Nanobody substitutions against a helical face of a DUF47 family protein

A methionine, long and flexible among valines and alanines, stood out on the helical surface this nanobody covered. The target was a DUF47 family protein from an Acidobacteriota bacterium, possibly just one domain of it. All structures and binding changes here were computed, and none was measured.

Target sequence: MRVMPKAAAGRLLMFKLAVLPPAVATLAEIIEASSRALVKAVEAMAEGDHVMEHLIEINRLEDEADRVNRQALAELFDTEKNAIELIKLKEIYEILESATDLCEDAANVIESVVVKNA

Starting nanobody: QVQLVETGGGLVQAGGSLRLSCAASGNIGNVDYMGWYRQAPGKQRELVAAILEDGITVYADSVQGRFTISRDNAKNAVYLQMNSLTPEDTAVYFCNAFIINEGPKPTLNQYWGQGTQVTVSS

In silico complex, binder last:
Amino acid sequence: MRVMPKAAAGRLLMFKLAVLPPAVATLAEIIEASSRALVKAVEAMAEGDHVMEHLIEINRLEDEADRVNRQALAELFDTEKNAIELIKLKEIYEILESATDLCEDAANVIESVVVKNA
Amino acid sequence: QVQLVETGGGLVQAGGSLRLSCAASGNIGNVDYMGWYRQAPGKQRELVAAILEDGITVYADSVQGRFTISRDNAKNAVYLQMNSLTPEDTAVYFCNAFIINEGPKPTLNQYWGQGTQVTVSS
């Protein structure tokens, strides 16, 4: 499974949203940063370097994504009057949250390997 | 004795495709991680793609969207489908695997293949 899910990109194209909330861009940036930190964690593991700093960064980014997602959903339900648009945006946020969860899951797998090798 | 064997390298024209395979030979236990690295002349070895036991995949930015890693658990094999190749992809490609031995304190054993040359001509 890829770190950056194709499902979110496909939903953006299919829904043809006129304006994307800033939170979509923020979550995409967090996913990209998490993916880069995950690459560094895998490389550090293979080279026998310190892995934990990269895993800590992934966890920090997941916490940030969680906060952004929760705030974006709250704002969506408070401000969006059109039920169809609300459903579209809610689906995009759910897909983006799932991507950050997958990065955290990968980090947990790597952490387990590092602890078992210590 | 565990040995990783890479196949599928070779010479290809830019824009072409190759599929690399890596199979573990010997009495292999649980394989927790498999991945591909590459090393071009005069450069450090770099991650290309990895696939974790749970199926999560990781790709370097330079290959995202062009390369696909996959795994066949029954064969203890990993594959790298490489599409839209460019001369910058020219390198020796190495298979990498981590095997965790079960027990009260599991230990991690890392293995590398001998490498397979990929050459992309313009």

Numbering runs sequentially along each chain and follows no antibody scheme. That methionine, target M45, lay in a helical stretch with L38, V39, V42, E43 and A46, while a second stretch supplied L102, D105, A106, V109 and V113. The nanobody's framework met the first stretch, and its CDRs reached both. Each mutant was compared with the parent, meaning the best design up to that point.

Y33→I was likely an improvement. In CDR1, the tyrosine had rested against target V42 and M45. Isoleucine kept M45 and traded V42 for V113, while binder Y37 picked up target E43. A compact aliphatic side chain may have fitted between these nonpolar helix faces more easily than a ring with a hydroxyl. This mutant became the parent.

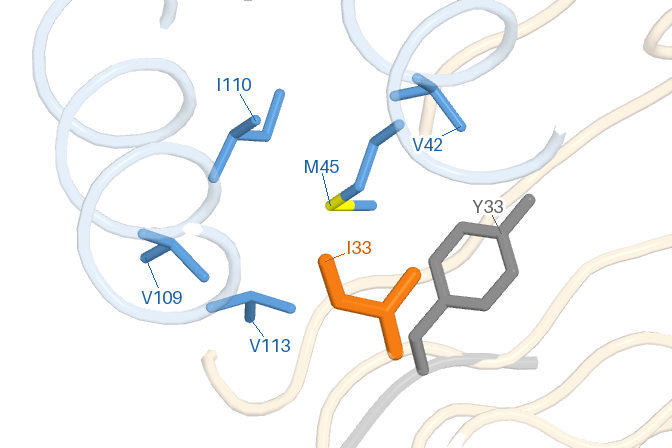
Y33→I near target V42, M45, V109, I110 and V113, with the old side chain gray, the new one orange and target residues blue. Only one of the repeated predictions is pictured each time, with dashes for its possible hydrogen bonds; a bond that most other predictions lack is treated as absent in the text.

When introduced into this binder, T57→D had no clear effect on predicted binding. The CDR2 threonine had only grazed target R2, and aspartate formed no lasting contact despite its complementary charge. Elsewhere, binder F98 gained target A46, while binder Y37 lost E43 and its hydrogen bond to the V42 backbone. The substitution was dropped.

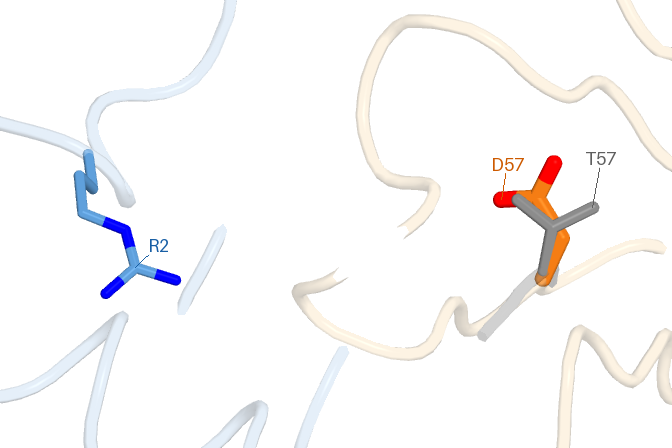
T57→D beside target R2.

For L108→V, the predicted result was a gain over the parent. The CDR3 leucine had touched target V113 and K116, with its backbone hydrogen bonded to N117. Valine gave up V113, kept the rest and added a main-chain hydrogen bond with K116. The shorter, beta-branched residue perhaps let the loop settle closer to the helix. It was carried forward.

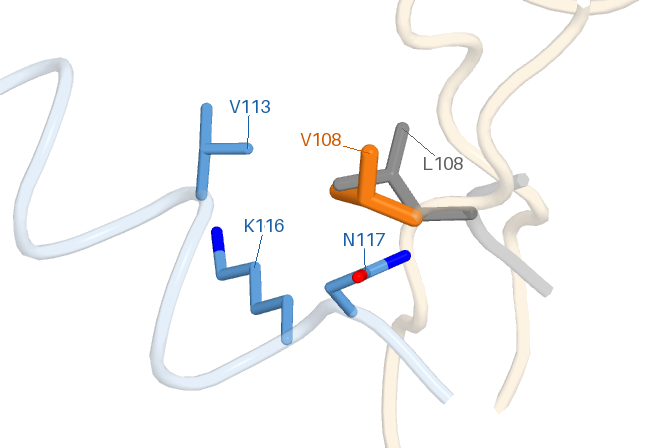
L108→V with target V113, K116 and N117.

V58→T/P106→A was likely a major setback, and the model could no longer place the binder reliably. In CDR2, V58 had covered target L38 and V39, whereas P106 in CDR3 only brushed K116. Threonine would put a hydroxyl on a greasy patch, and alanine would loosen the loop. Either could have been responsible, and neither was kept.

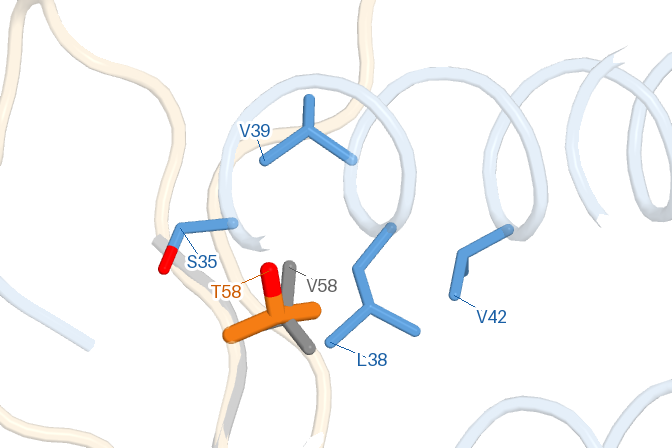
V58→T overlaid on the parent's pose, near target S35, L38, V39 and V42.

D32→S/F98→V impaired modelled binding. The CDR3 phenylalanine had spanned target M45, A46 and V113, but valine scarcely reached M45 and V113. In CDR1, serine skimmed V109 and V113, where aspartate had sat against V113. Binder I33 also lost those two valines, and V108 lost its main-chain bond with K116. New contacts, including a salt bridge from binder E102 to target K116, evidently did not compensate. Shrinking both side chains probably left the center underfilled, and the parent stayed.

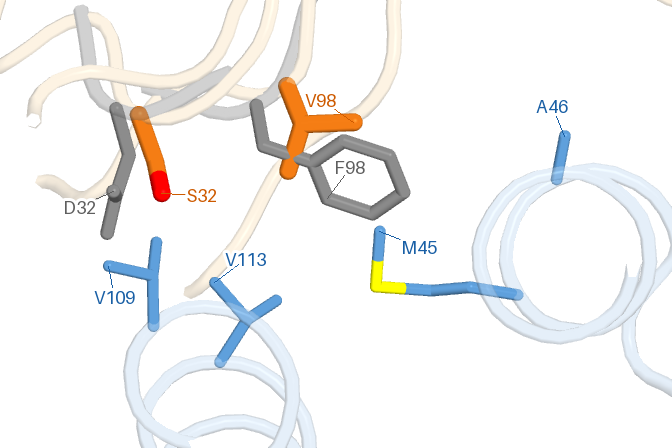
F98→V and D32→S with target M45, A46, V109 and V113.

With N30→K/V58→I, predicted binding came out ahead of the parent. CDR1 position 30 had no persistent target contact as either residue. I58 covered target L38 and V39 as valine had, and binder I33 gained target I110. An extra methyl group on that hydrophobic patch was a plausible benefit, though the substitutions were never separated. Both were carried forward.

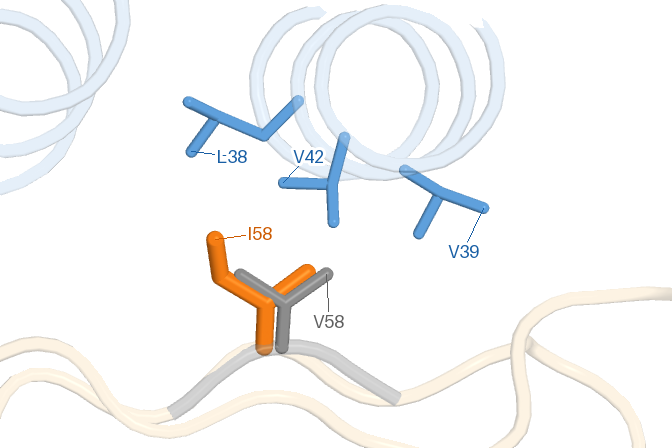
V58→I beside target L38, V39 and V42.

E53→P/I99→R was likely a step forward. In CDR2, proline lightly touched target V109, where glutamate had made no steady contact. CDR3 position 99 stayed off the target before and after. Binder F98 gained target A46, and I100 and P106 settled against K116, although V108 lost its main-chain bond there. The direct contacts explained little, so the benefit may have come through loop shape or charge. This mutant became the parent.

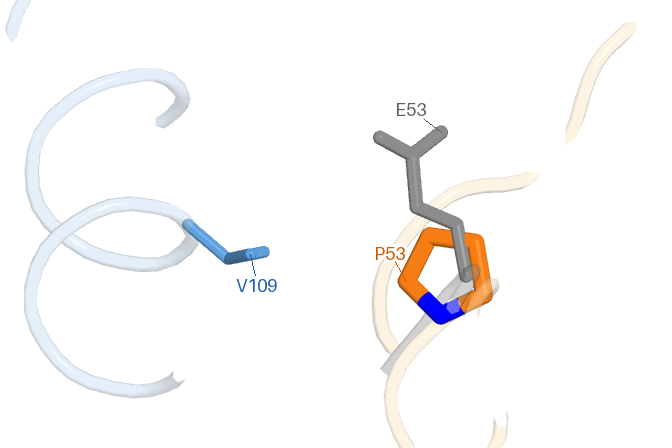
E53→P next to target V109.

Introducing F98→Y left predicted binding about where it was. Tyrosine kept the ring against target M45 and V113 and replaced nonpolar contact with A46 by a hydrogen bond to its backbone. Binder V108 regained the main-chain bond with target K116 but lost V113, while I100 lost K116 and Q110 stopped resting on A46. The exchanges apparently cancelled, and phenylalanine stayed.

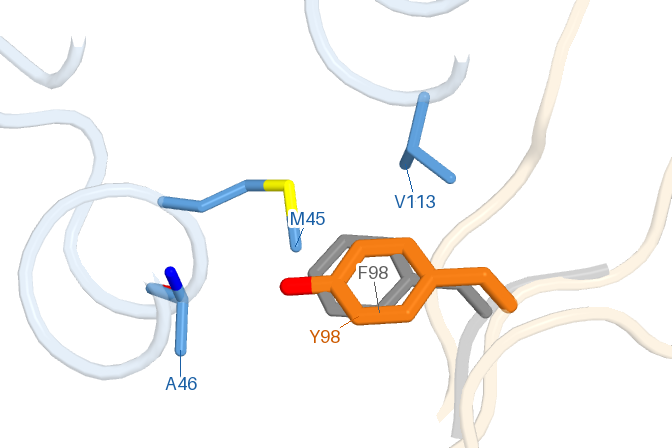
F98→Y with target M45, A46 and V113.

For I56→L/N96→Y, the prediction was a large loss, with no dependable bound arrangement. I56 in CDR2 had nestled against target L102, D105 and A106, and N96 at the base of CDR3 had just reached A46. Leucine's different branching might have fitted poorly, or tyrosine might have crowded the interface. The pair was discarded.

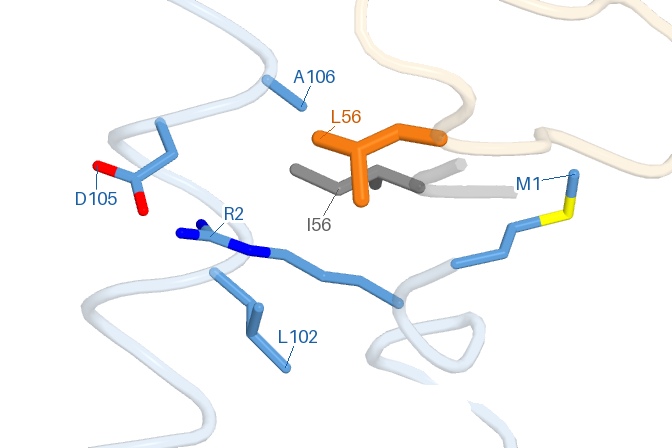
I56→L among target M1, R2, L102, D105 and A106.

L52→F/P106→T was likely a setback. In CDR2, phenylalanine kept leucine's contacts with target A106 and V109 and added I110, while threonine touched K116 as proline had. Binder I58 gained target V42, but Y37 lost its hydrogen bond to that residue's backbone. The ring may have shifted the binder, or the loop may have missed proline's rigidity. Extra contacts did not mean a better design, and neither substitution was kept.

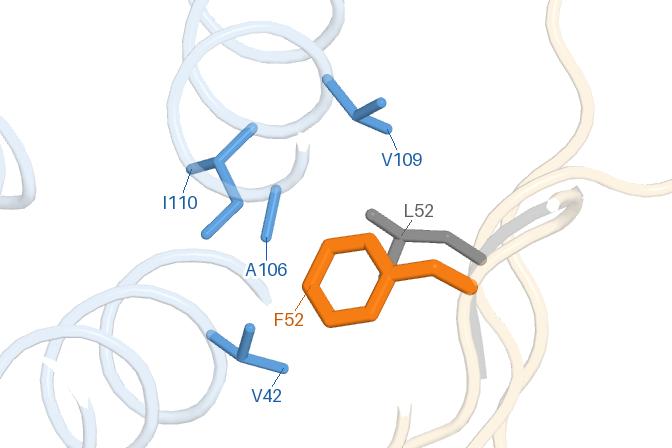
L52→F with target V42, A106, V109 and I110.

In this binder, D32→S/N96→R severely impaired predicted binding, and no trustworthy complex emerged. D32 had lain against target V113, and N96 at the edge of A46. This again paired a bulky residue at 96 with a large loss, suggesting little room there. However, D32→S had also appeared in an earlier losing mutant, so the blame remained uncertain. The parent was retained.

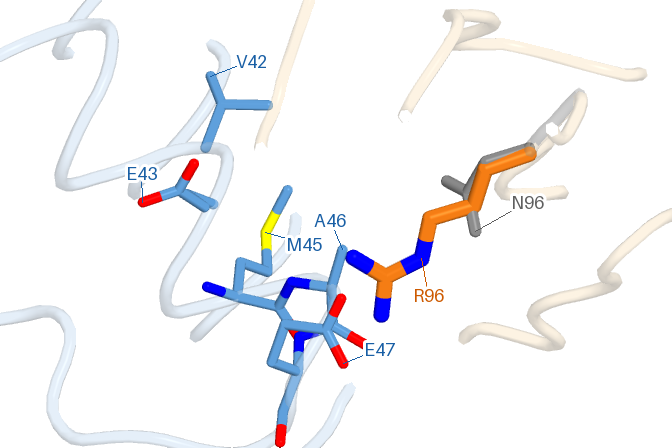
N96→R overlaid on the parent's pose, near target V42, E43, M45, A46 and E47.

I56→R gave a predicted loss relative to the parent. Isoleucine's snug contact with target L102, D105 and A106 gave way to a hydrogen bond to the L102 backbone, and no salt bridge formed with D105. Binder F98 and I100 also lost target A46 and K116, respectively. This spot seemed to need nonpolar shape despite the nearby acid, so isoleucine stayed.

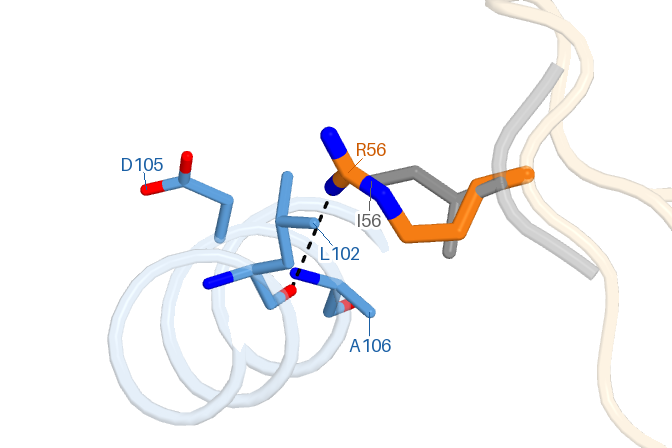
I56→R beside target L102, D105 and A106.

Q110→R was likely a step back. The CDR3 glutamine had rested on target A46 and hydrogen bonded to its backbone. Arginine did the same and also bonded to the M45 backbone, so the contacts did not explain the loss. Partly burying a charge without a salt bridge was one possible cost. Glutamine was kept.

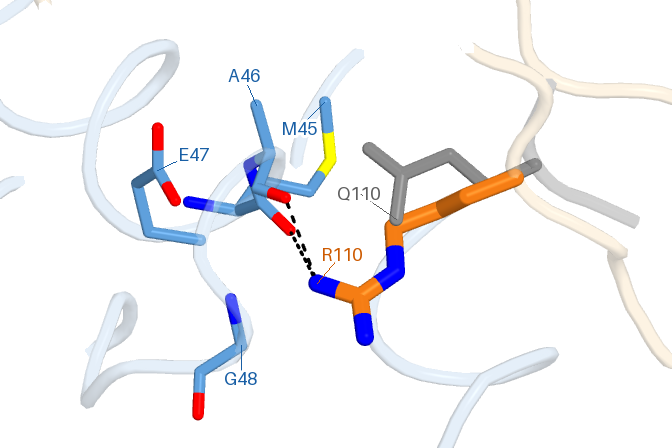
Q110→R with target M45, A46, E47 and G48.

When introduced together, L52→N/Y59→L sharply weakened modelled binding and left the binder's placement uncertain. Both lay in CDR2, where L52 had covered target A106 and V109 and Y59 had only glanced off V39. A polar amide on that nonpolar surface was the more obvious suspect, but the tyrosine might have supported the binder's own structure. Both were dropped.

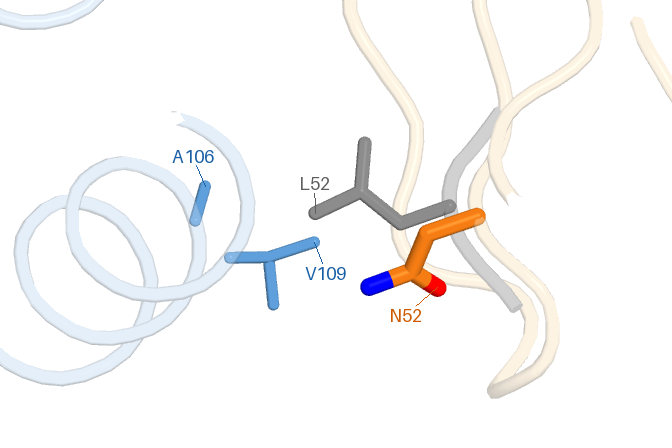
L52→N overlaid on the parent's pose, near target A106 and V109.

For L52→H/P106→H, the predicted result fell far below the parent, again without a credible complex. Histidines replaced the leucine on target A106 and V109 and the proline against K116. A polar ring could have suited either spot poorly. Every replacement at 52 or 106 had come in a losing pair, so their separate effects stayed unresolved. The parent was unchanged.

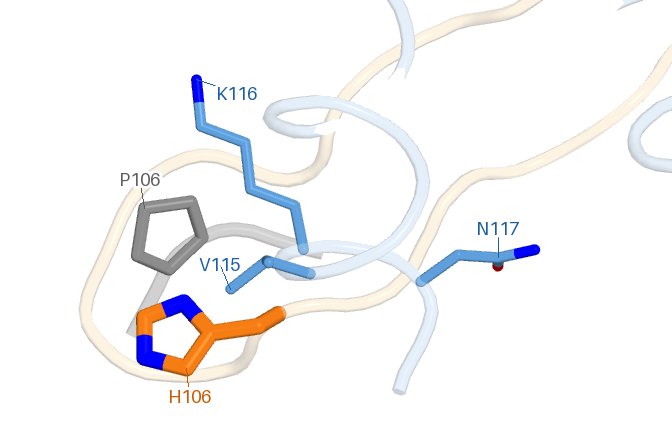
P106→H overlaid on the parent's pose, near target V115, K116 and N117.

I100→L was likely a wash. Either CDR3 side chain leaned on target K116. Binder V108 regained its main-chain bond with K116 but lost V113, and F98 lost A46. Branching seemed to matter little at this edge of the site, and isoleucine stayed.

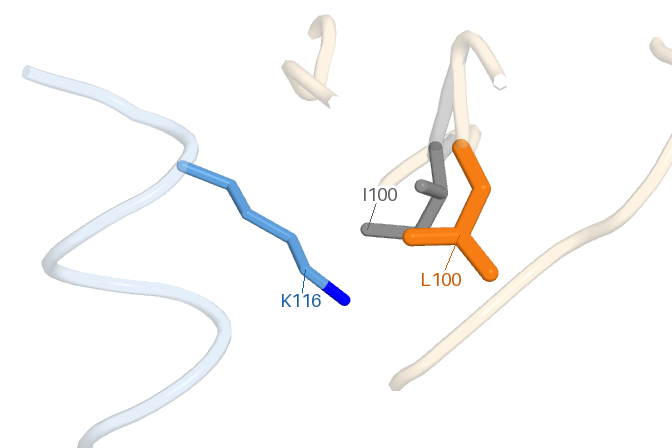
I100→L beside target K116.

The best design overall was the E53→P/I99→R mutant, which also carried Y33→I, L108→V and N30→K/V58→I. It had a confidently modelled interface and was predicted to bind far better than the starting nanobody.

Final nanobody: QVQLVETGGGLVQAGGSLRLSCAASGNIGKVDIMGWYRQAPGKQRELVAAILPDGITIYADSVQGRFTISRDNAKNAVYLQMNSLTPEDTAVYFCNAFRINEGPKPTVNQYWGQGTQVTVSS

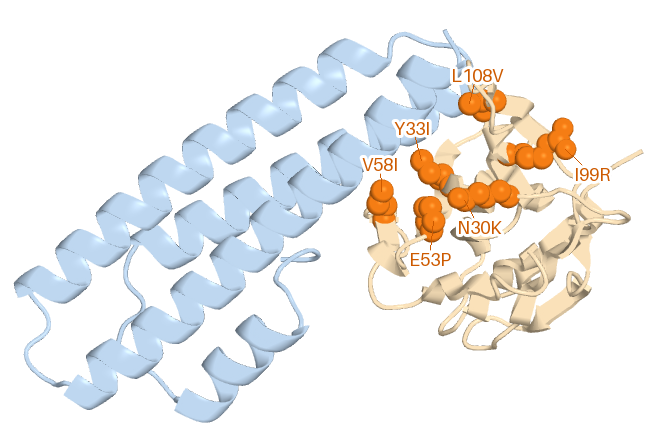
The whole final complex, with the target pale blue, the binder pale orange and side chains that differ from the start as orange spheres.

For this target, the predictions favored well-fitted hydrophobic side chains across both helical stretches. That meant binder I33 on target V109 and I110, L52 on A106 and V109, I56 on L102, D105 and A106, and I58 on L38 and V39. An aromatic at 98, phenylalanine or tyrosine, bridged target M45 and V113. Near target K116, the predictions favored valine over leucine at 108 and accepted either isoleucine or leucine at 100.

Polar contacts framed this core. Binder Q110 bonded to the target A46 backbone and Y37 to the V42 backbone, while the L47 backbone bonded to target E43. Binder R45 and D61 formed salt bridges with target E47 and R36. Of these binder positions, only 110 was varied.

The predictions argued against arginine at 56 or 110. More tentatively, because the evidence came from double mutants, they disfavored polar residues at 52 or 58, a ring at 52, bulk at 96, smaller residues at 32 and 98, and removing P106. An added hydrogen bond or contact was not by itself a sign of better predicted binding.